# Tuning a helical minibinder against a taro transposase-like domain

A histidine in a surface loop, its ring and backbone both available for hydrogen bonds, marks one end of this site on the Transposase Tnp1/En/Spm-like domain-containing protein of Colocasia esculenta. Beyond it runs a hydrophobic stretch bordered by charged residues.

Target sequence: MASKECSSSMDPNVVSGTRNNKMTGKKVKLMYLENEQVAEGIVMSIDPKKIVMGRPIGHVYCEVSINYANKPDAPLFVKDDHRFRIKDAIGSHILWIRDYVLVDEAKRSLFSG

Starting minibinder, 87 residues: DLAGLSPAGRRQKMREMIIYFAAFAMVKLEEIINRLVRTGNEDEYLRDVRELMREVRRKAPRAIARPVVKLIRKTARELLEAHRAAQ

Predicted structure:
């Protein structure tokens, strides 16, 4: 995990890829400000160098796939020529602000191990 | 054109403005974090984050700027913590 991965003080890339896979492939809720859920989806990548919607994911976004729209008319953070709102992005890959992507919150202390 | 919009229409337009400024801020914050990663200069990072928040306050009305500034502050704190943890 975070710094407590000091037992493996080398980078946690060998943490079974769990850190990267912990987000990647996970079902998530897409949030707006003030805890408003607008969609559900799956994290496809957090690789800062991967190009999505014509720009790198970077450190502040995730690539997500949208499976369900709670608020279909909600605007996207990152838009392109054809996608402006959640409804336009269903079944496609978009960028979402990483802080507003929530993995199922049953409990943060619930370890994957 | 806000005149004639329903309450839901006005809320939707307000969300669009907030989303626009949030996207602007995230582009800038990405530049700021990349500089921190390159230089390790945390004081400069914090100064640049404060300047970004001020820029948003200047460019957007208070109702729009407030949630965007809150997002910037939270995101910037988490990025700094992640940077420190990776050191």
């Amino acid at each position: 995990m975070a710094s407590k991965e000091c037992s493996s003080s080398m980078d946690p890339n060998v943490v079974s890829g769990t850190r990267n896979n912990k987000m990647t492939g996970k079902k998530v809720k897409l949030m707006y400000l003030e805890n408003e859920q607008v969609a559900e989806g799956i994290v496809m990548s957090i690789d800062p160098k991967k190009i999505v919607m014509g720009r790198p994911i970077g450190h502040v976004y995730c690539e997500v796939s949208i499976n369900y729209a709670n608020k279909p008319d909600a605007p996207l953070f990152v838009k392109d020529d054809h996608r402006f709102r959640i409804k336009d992005a269903i079944g496609s890959h978009i960028l979402w602000i990483r802080d507003y992507v929530l993995v199922d919150e049953a409990k943060r202390s619930l370890f994957s191990g | 054109d806000l005149a004639g919009l329903s309450p839901a229409g006005r809320r939707q337009k307000m969300r669009e403005m907030i989303i626009y400024f949030a996207a602007f801020a995230m582009v800038k914050l990405e530049e700021i974090i990349n500089r921190l990663v390159r230089t390790g200069n945390e004081d400069e990072y914090l100064r640049d984050v404060r300047e970004l928040m001020r820029e948003v306050r200047r460019k957007a009305p208070r109702a729009i700027a407030r949630p965007v500034v809150k997002l910037i502050r939270k995101t910037a704190r988490e990025l700094l913590e992640a940077h420190r943890a990776a050191q």

All structures here are models, and it is computation, not measurement, that decides whether a mutation strengthens binding, weakens it or leaves it alone.

The binder meets the target through helices 1 and 3. Each variant is built on, and compared with, the working design, meaning the best one so far. Target residues are labelled as such; all others belong to the binder.

## Helix 1 and the histidine loop

The first variant combines Ala23Phe and Leu79His. Ala23, on helix 1, rests against target Phe77, while Leu79, on helix 3, touches target His59. Computed binding stays about level, and neither mutation is kept. Phe23 contacts target Arg55 and Val78 instead of Phe77, and His79 keeps leucine's partner, so the larger ring seems merely to trade one patch for another.

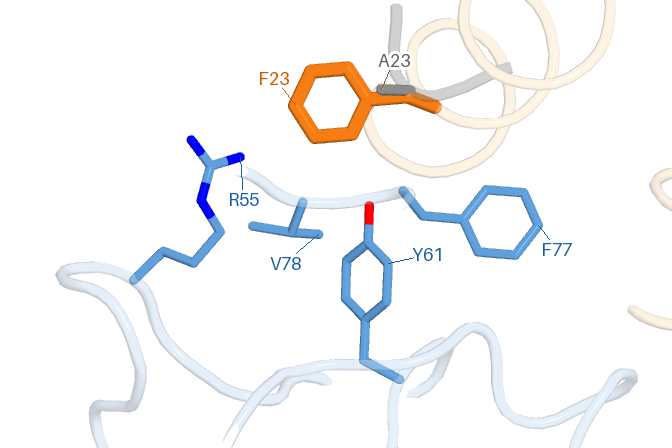
Ala23Phe beside target Arg55, Tyr61, Phe77 and Val78, with the old side chain gray, the new one orange and target residues blue. Throughout, dashed lines are the polar contacts of just the one model drawn; only those that persist from model to model count as bonds in the text.

Leu29Tyr and Leu79Phe put aromatic rings where leucines touch target Val60 and His59, respectively. The prediction hardly moves, so the leucines stay. Both rings keep those partners, and Glu30 picks up a contact with target Val60. There appears to be room for bulk here, but little reward for it.

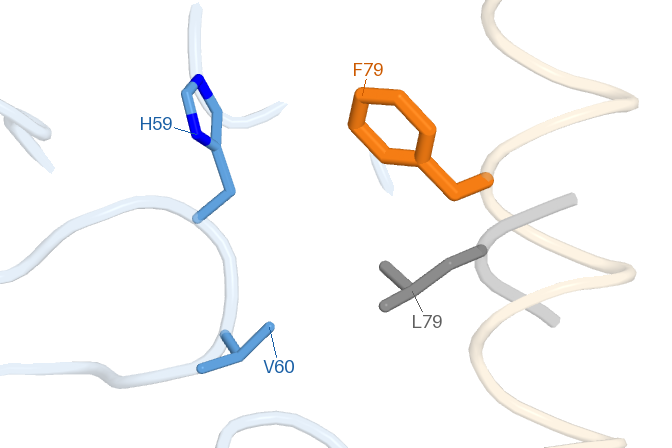
Leu79Phe next to target His59 and Val60.

Next come Met26Phe and Glu30Val. Met26 nestles among target Val60, Tyr61 and Ile97. Glu30 lies along target Gly58 and His59, hydrogen bonding to that histidine and the loop backbone. Computed binding goes down sharply, and the variant is dropped. The model cannot place it reliably, so its contacts are unknown. A rigid ring may fit poorly where flexible methionine sits, and valine's side chain cannot hydrogen bond, but the effects cannot be separated.

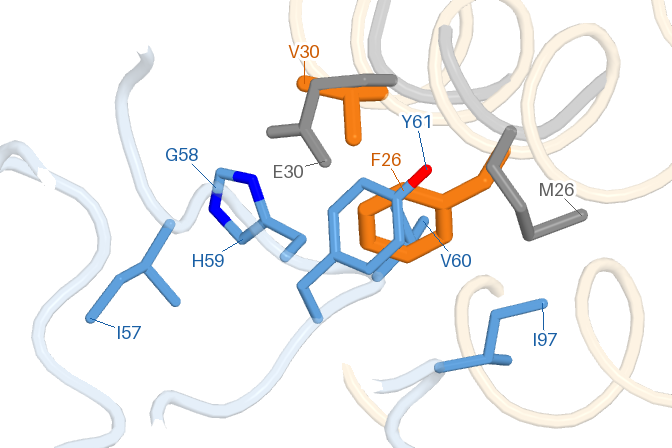
Met26Phe and Glu30Val laid onto the working design's pose, near target His59, Val60, Tyr61 and Ile97.

Ile19Ala and Glu30Asp shorten two side chains: the isoleucine touching target Tyr32, Pro75 and Phe77, and the glutamate at the histidine loop. This variant is expected to be a much stronger binder and becomes the working design. Ala19 still touches target Pro75 and Phe77, while Asp30 bonds to the backbone of target His59 and touches target Val60. A small residue at 19 may let the helix settle more comfortably, though neither mutation is tested alone.

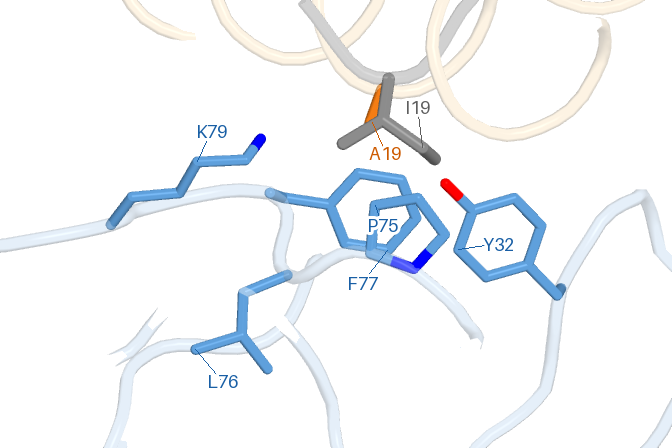
Ile19Ala facing target Tyr32, Pro75 and Phe77.

Asp30Glu restores the longer acid in place of that backbone-bonded aspartate, and Ile33Arg replaces an isoleucine that leans on target His59. Computed binding goes up, so the working design now carries Ala19, Glu30 and Arg33. Both new side chains touch and hydrogen bond to target His59, and Thr75 and Leu79 reach target Val60. The gain could come from the polar contacts or from a better seating of helix 3.

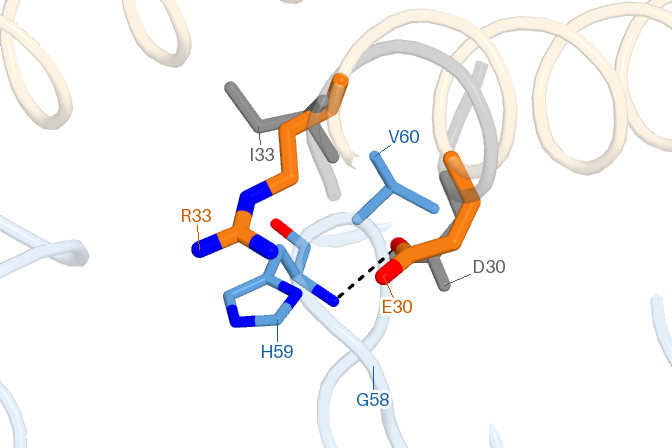
Asp30Glu and Ile33Arg around target Gly58, His59 and Val60.

## Helix 2

Asp43Arg and Glu51Arg reverse the charges of two residues that have no lasting contact with the target. Computed binding is essentially unchanged, and the pair is left behind. The arginines find no steady partner either, as one would expect of a helix outside the interface.

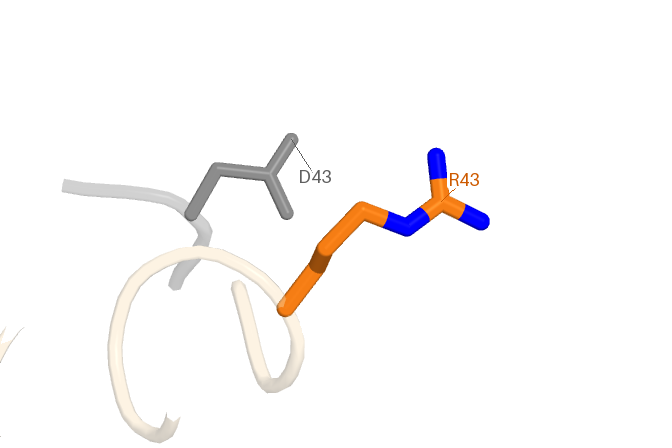
Asp43Arg, with no target residue near enough to draw.

## The hydrophobic centre and its charged rim

Arg15Lys is paired with Glu16Trp. Arg15 touches target Tyr32 and Ala74 and forms a salt bridge with target Glu36; Glu16 touches target Pro75 and pairs with target Arg85. The variant is expected to bind about equally well and is not adopted. Lys15 preserves the bridge and the tyrosine contact. Trp16 spreads over target Pro75, Lys79, Phe84 and Arg85, perhaps making up in packing what it loses in charge pairing.

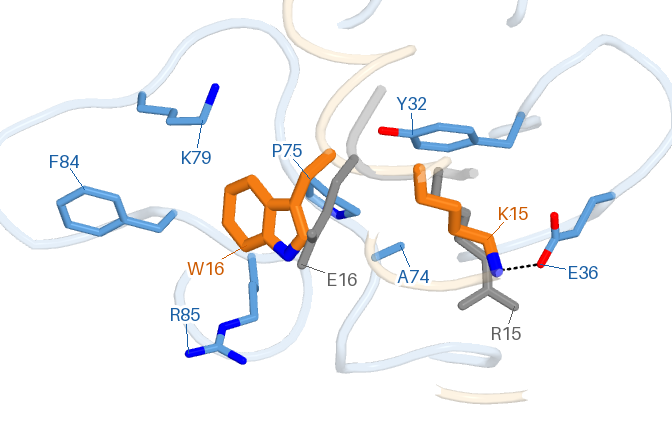
Arg15Lys and Glu16Trp among target Tyr32, Glu36, Pro75, Phe84 and Arg85.

Met26Leu and Glu30Asn replace the methionine against target Val60, Tyr61 and Ile97 and the glutamate bonded to target His59. Computed binding falls a long way, so both are discarded. Leu26 keeps methionine's partners, but Asn30 makes no stable contact. Thr75 also loses a hydrogen bond to target Asp99, and Leu79 leaves target Val60. Those losses suggest that branched leucine, neutral asparagine or both disturb how the helices sit.

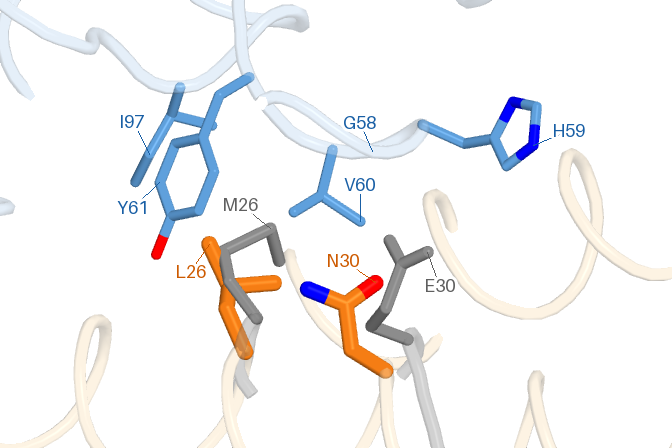
Met26Leu and Glu30Asn with target His59, Val60, Tyr61 and Ile97.

Arg15Asn removes the charge facing target Glu36, while Leu71Phe enlarges a residue lying against target Ile97 and Tyr100. The result is expected to be a far weaker binder and is set aside. Asn15 touches target Tyr32 and Pro75, with a backbone hydrogen bond to the tyrosine, but the salt bridge is gone. Since lysine was tolerated at 15, lost charge is a plausible cause. Phe71 keeps leucine's partners, although it could crowd them.

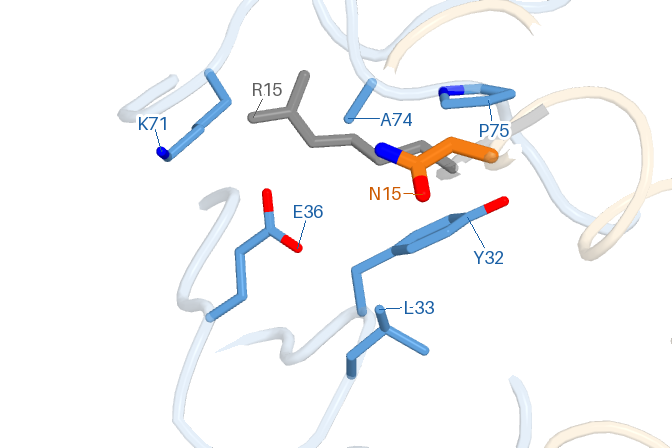
Arg15Asn near target Tyr32, Glu36 and Pro75.

With Arg11Ala and Ile32Met, the residues replaced are another salt bridge partner of target Glu36 and an isoleucine with no regular target contact. Computed binding holds steady, and the working design stands. Neither new side chain engages the target, which suggests that the bridge from Arg11 is dispensable, at least while Arg15 is present.

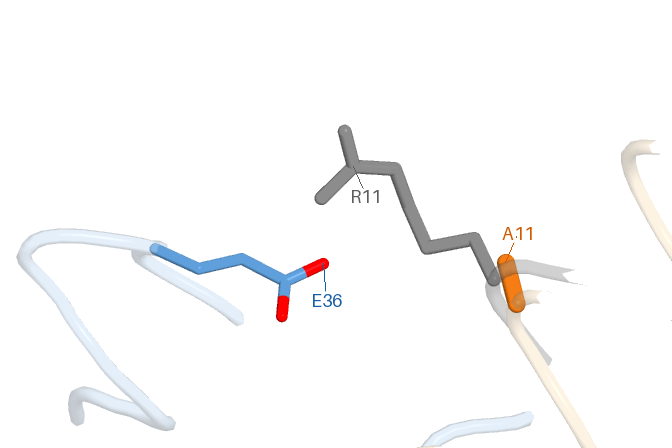
Arg11Ala and target Glu36.

Arg11His changes that same bridging arginine, this time with Lys74Tyr, where the lysine rests against target Asp99. Computed binding goes down steeply, and neither is retained. No dependable pose emerges to explain it. Because alanine was tolerated at 11, suspicion falls on replacing a flexible, positive side chain beside an acid with a bulky ring, though histidine is not ruled out.

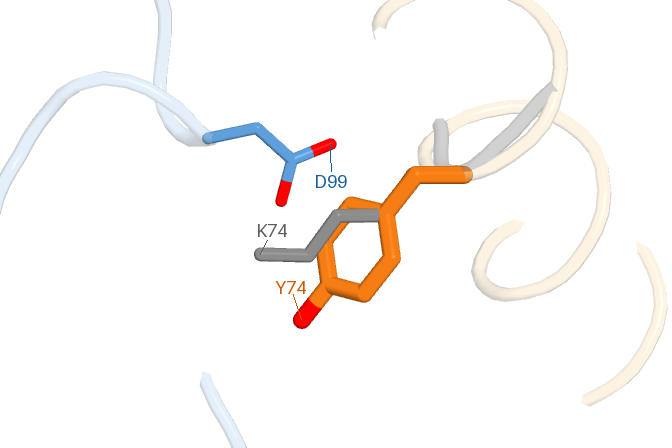
Lys74Tyr laid onto the working design's pose, beside target Asp99.

## Helices 1 and 3 around the histidine loop

Glu78Arg reverses a negative charge close to target Asp99, and Leu79Tyr replaces a leucine touching target His59 and Val60. This variant is expected to be a weaker binder and is not kept. Arg78 pairs with the aspartate but also approaches target Arg98, so it may just exchange one repulsion for another. Tyr79 keeps leucine's partners and bonds to the histidine's backbone, yet Met26 loses target Tyr61 and Thr75 loses target Val60. The new polar contacts may come at the expense of packing.

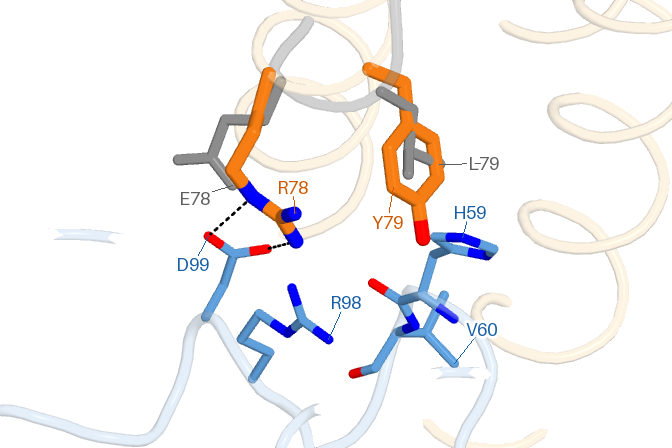
Glu78Arg and Leu79Tyr with target His59, Val60, Arg98 and Asp99.

Ala19Val adds bulk where alanine now touches target Tyr32, Pro75 and Phe77, and Arg33Thr shortens a side chain bonded to target His59. Computed binding goes down, so Ala19 and Arg33 remain. Val19 has the same neighbours, and Thr33 touches the histidine without bonding to it. Leu29 and Glu30 gain contacts with target Val60. Crowding at 19 would agree with the Ile19Ala result, but threonine may contribute.

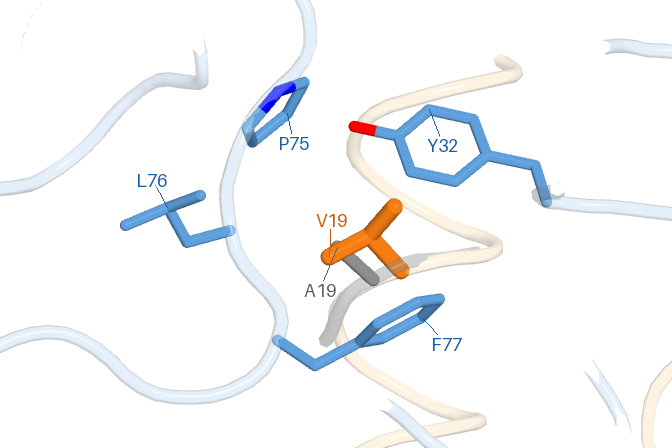
Ala19Val against target Tyr32, Pro75, Leu76 and Phe77.

Arg33Lys and Leu79Phe alter two neighbours of target His59, the leucine also touching target Val60. A large drop in computed binding follows, and the working design is unchanged. Lys33 shifts to the histidine's backbone and the valine, Phe79 touches only the histidine, and Glu30 loses a hydrogen bond to it. Phe79 was tolerated earlier, so lysine, or this particular combination, may rearrange the contacts unfavorably despite conserving charge.

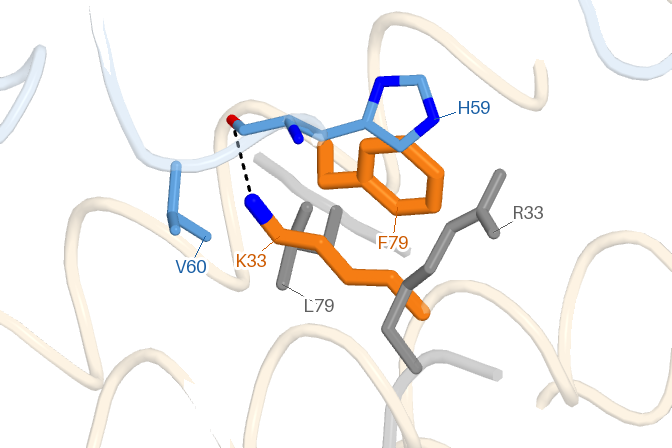
Arg33Lys and Leu79Phe flanking target His59 and Val60.

## The flanks of the interface

Ile18Gly removes a side chain touching target Tyr32 and Leu33, while Val27Asp puts an acid where valine only grazes target Arg55. Computed binding goes up, and both join the working design. Gly18 scarcely reaches target Leu33, but Asp27 forms a salt bridge with target Arg55 and a hydrogen bond to target Tyr61. That pairing is the likeliest reason, although it is not isolated. Helix 3 also adjusts: Pro67 gains target Glu34 and Leu71 gains target Asp99, while Lys70 and Thr75 lose their polar links to those acids and Leu79 eases off target His59.

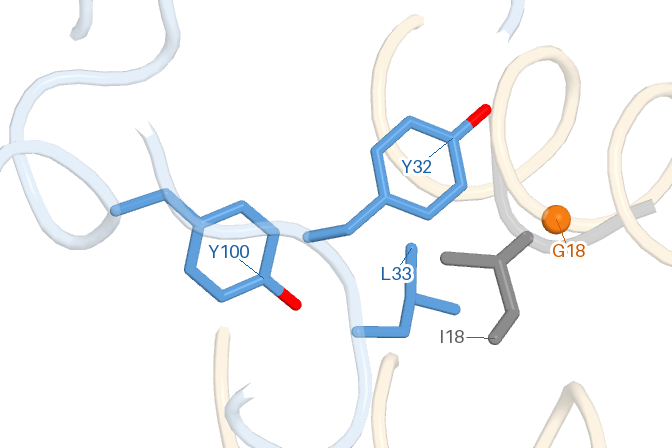
Ile18Gly near target Tyr32, Leu33 and Tyr100.

Pro67Ala replaces a proline against target Leu33 and Glu34, alongside Leu79Phe, where leucine now just brushes target His59 and Val60. Predicted binding is much the same, and neither is carried forward. Ala67 keeps only target Leu33. Phe79 makes fuller contact with the loop and Glu30 bonds to the backbone of target Val60, but Met26 loses target Tyr61, so gains and losses may cancel.

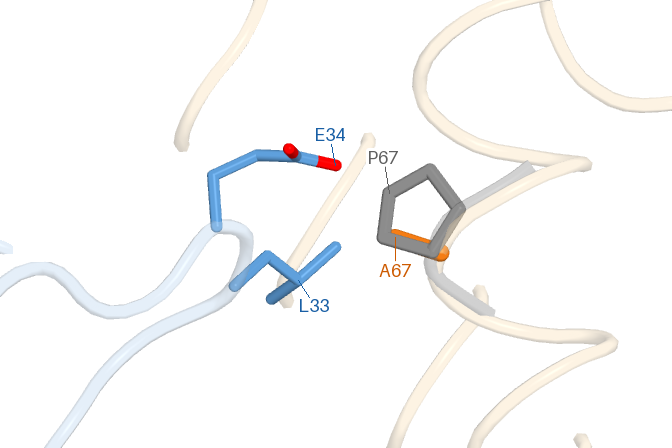
Pro67Ala beside target Leu33 and Glu34.

Glu30Thr and Arg33Ser shorten both side chains that lie against and hydrogen bond to target His59. Computed binding shows no real change, and the working design stays. Thr30 only skims target Val60, and Ser33 has no consistent partner. The contacts do not explain this tolerance, which cautions against blaming earlier drops simply on lost bonds to the histidine.

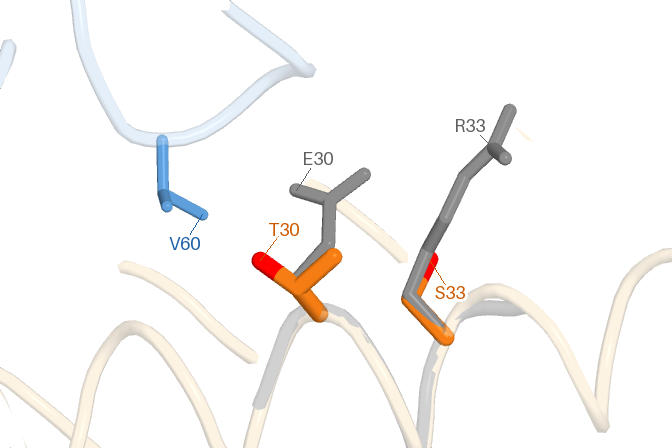
Glu30Thr and Arg33Ser near target Val60, with the old binder laid onto the new pose.

## What this target wants from a binder

The best design overall carries Ile18Gly, Ile19Ala, Val27Asp and Ile33Arg. It is expected to be a far stronger binder than the start, and its interface is modelled with confidence.

Final sequence: DLAGLSPAGRRQKMREMGAYFAAFAMDKLEEIRNRLVRTGNEDEYLRDVRELMREVRRKAPRAIARPVVKLIRKTARELLEAHRAAQ

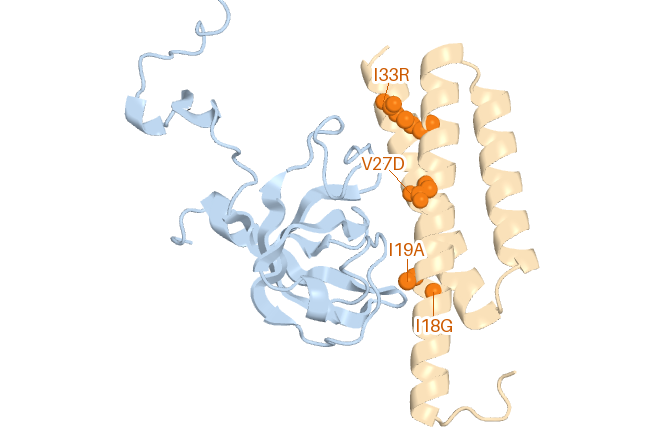
The whole final complex, with the target pale blue, the binder pale orange and side chains that differ from the start as orange spheres.

The predictions favor a helix 1 with small side chains at 19, 22 and 23 against the patch formed by target Pro75 and Phe77, and a flexible methionine at 26 among target Val60, Tyr61 and Ile97. Around that centre they favor matched charges: arginine or lysine at 15 for target Glu36, aspartate at 27 for target Arg55, and lysine at 74 for target Asp99. Leu71 covers target Ile97 and Tyr100, while position 18 can do without a side chain.

At target His59, Glu30 and Arg33 suit each other, but threonine with serine does about as well. Aromatics at 79 bring no predicted gain in any variant, nor does reversing charges on helix 2.

The predictions argue against β-branched bulk at 19, phenylalanine or leucine at 26, valine or asparagine at 30, removing the positive charge at 15 or 74, and the pairs Lys33 with Phe79 and Arg78 with Tyr79. Since every variant carries two mutations, each preference for a single position remains an inference.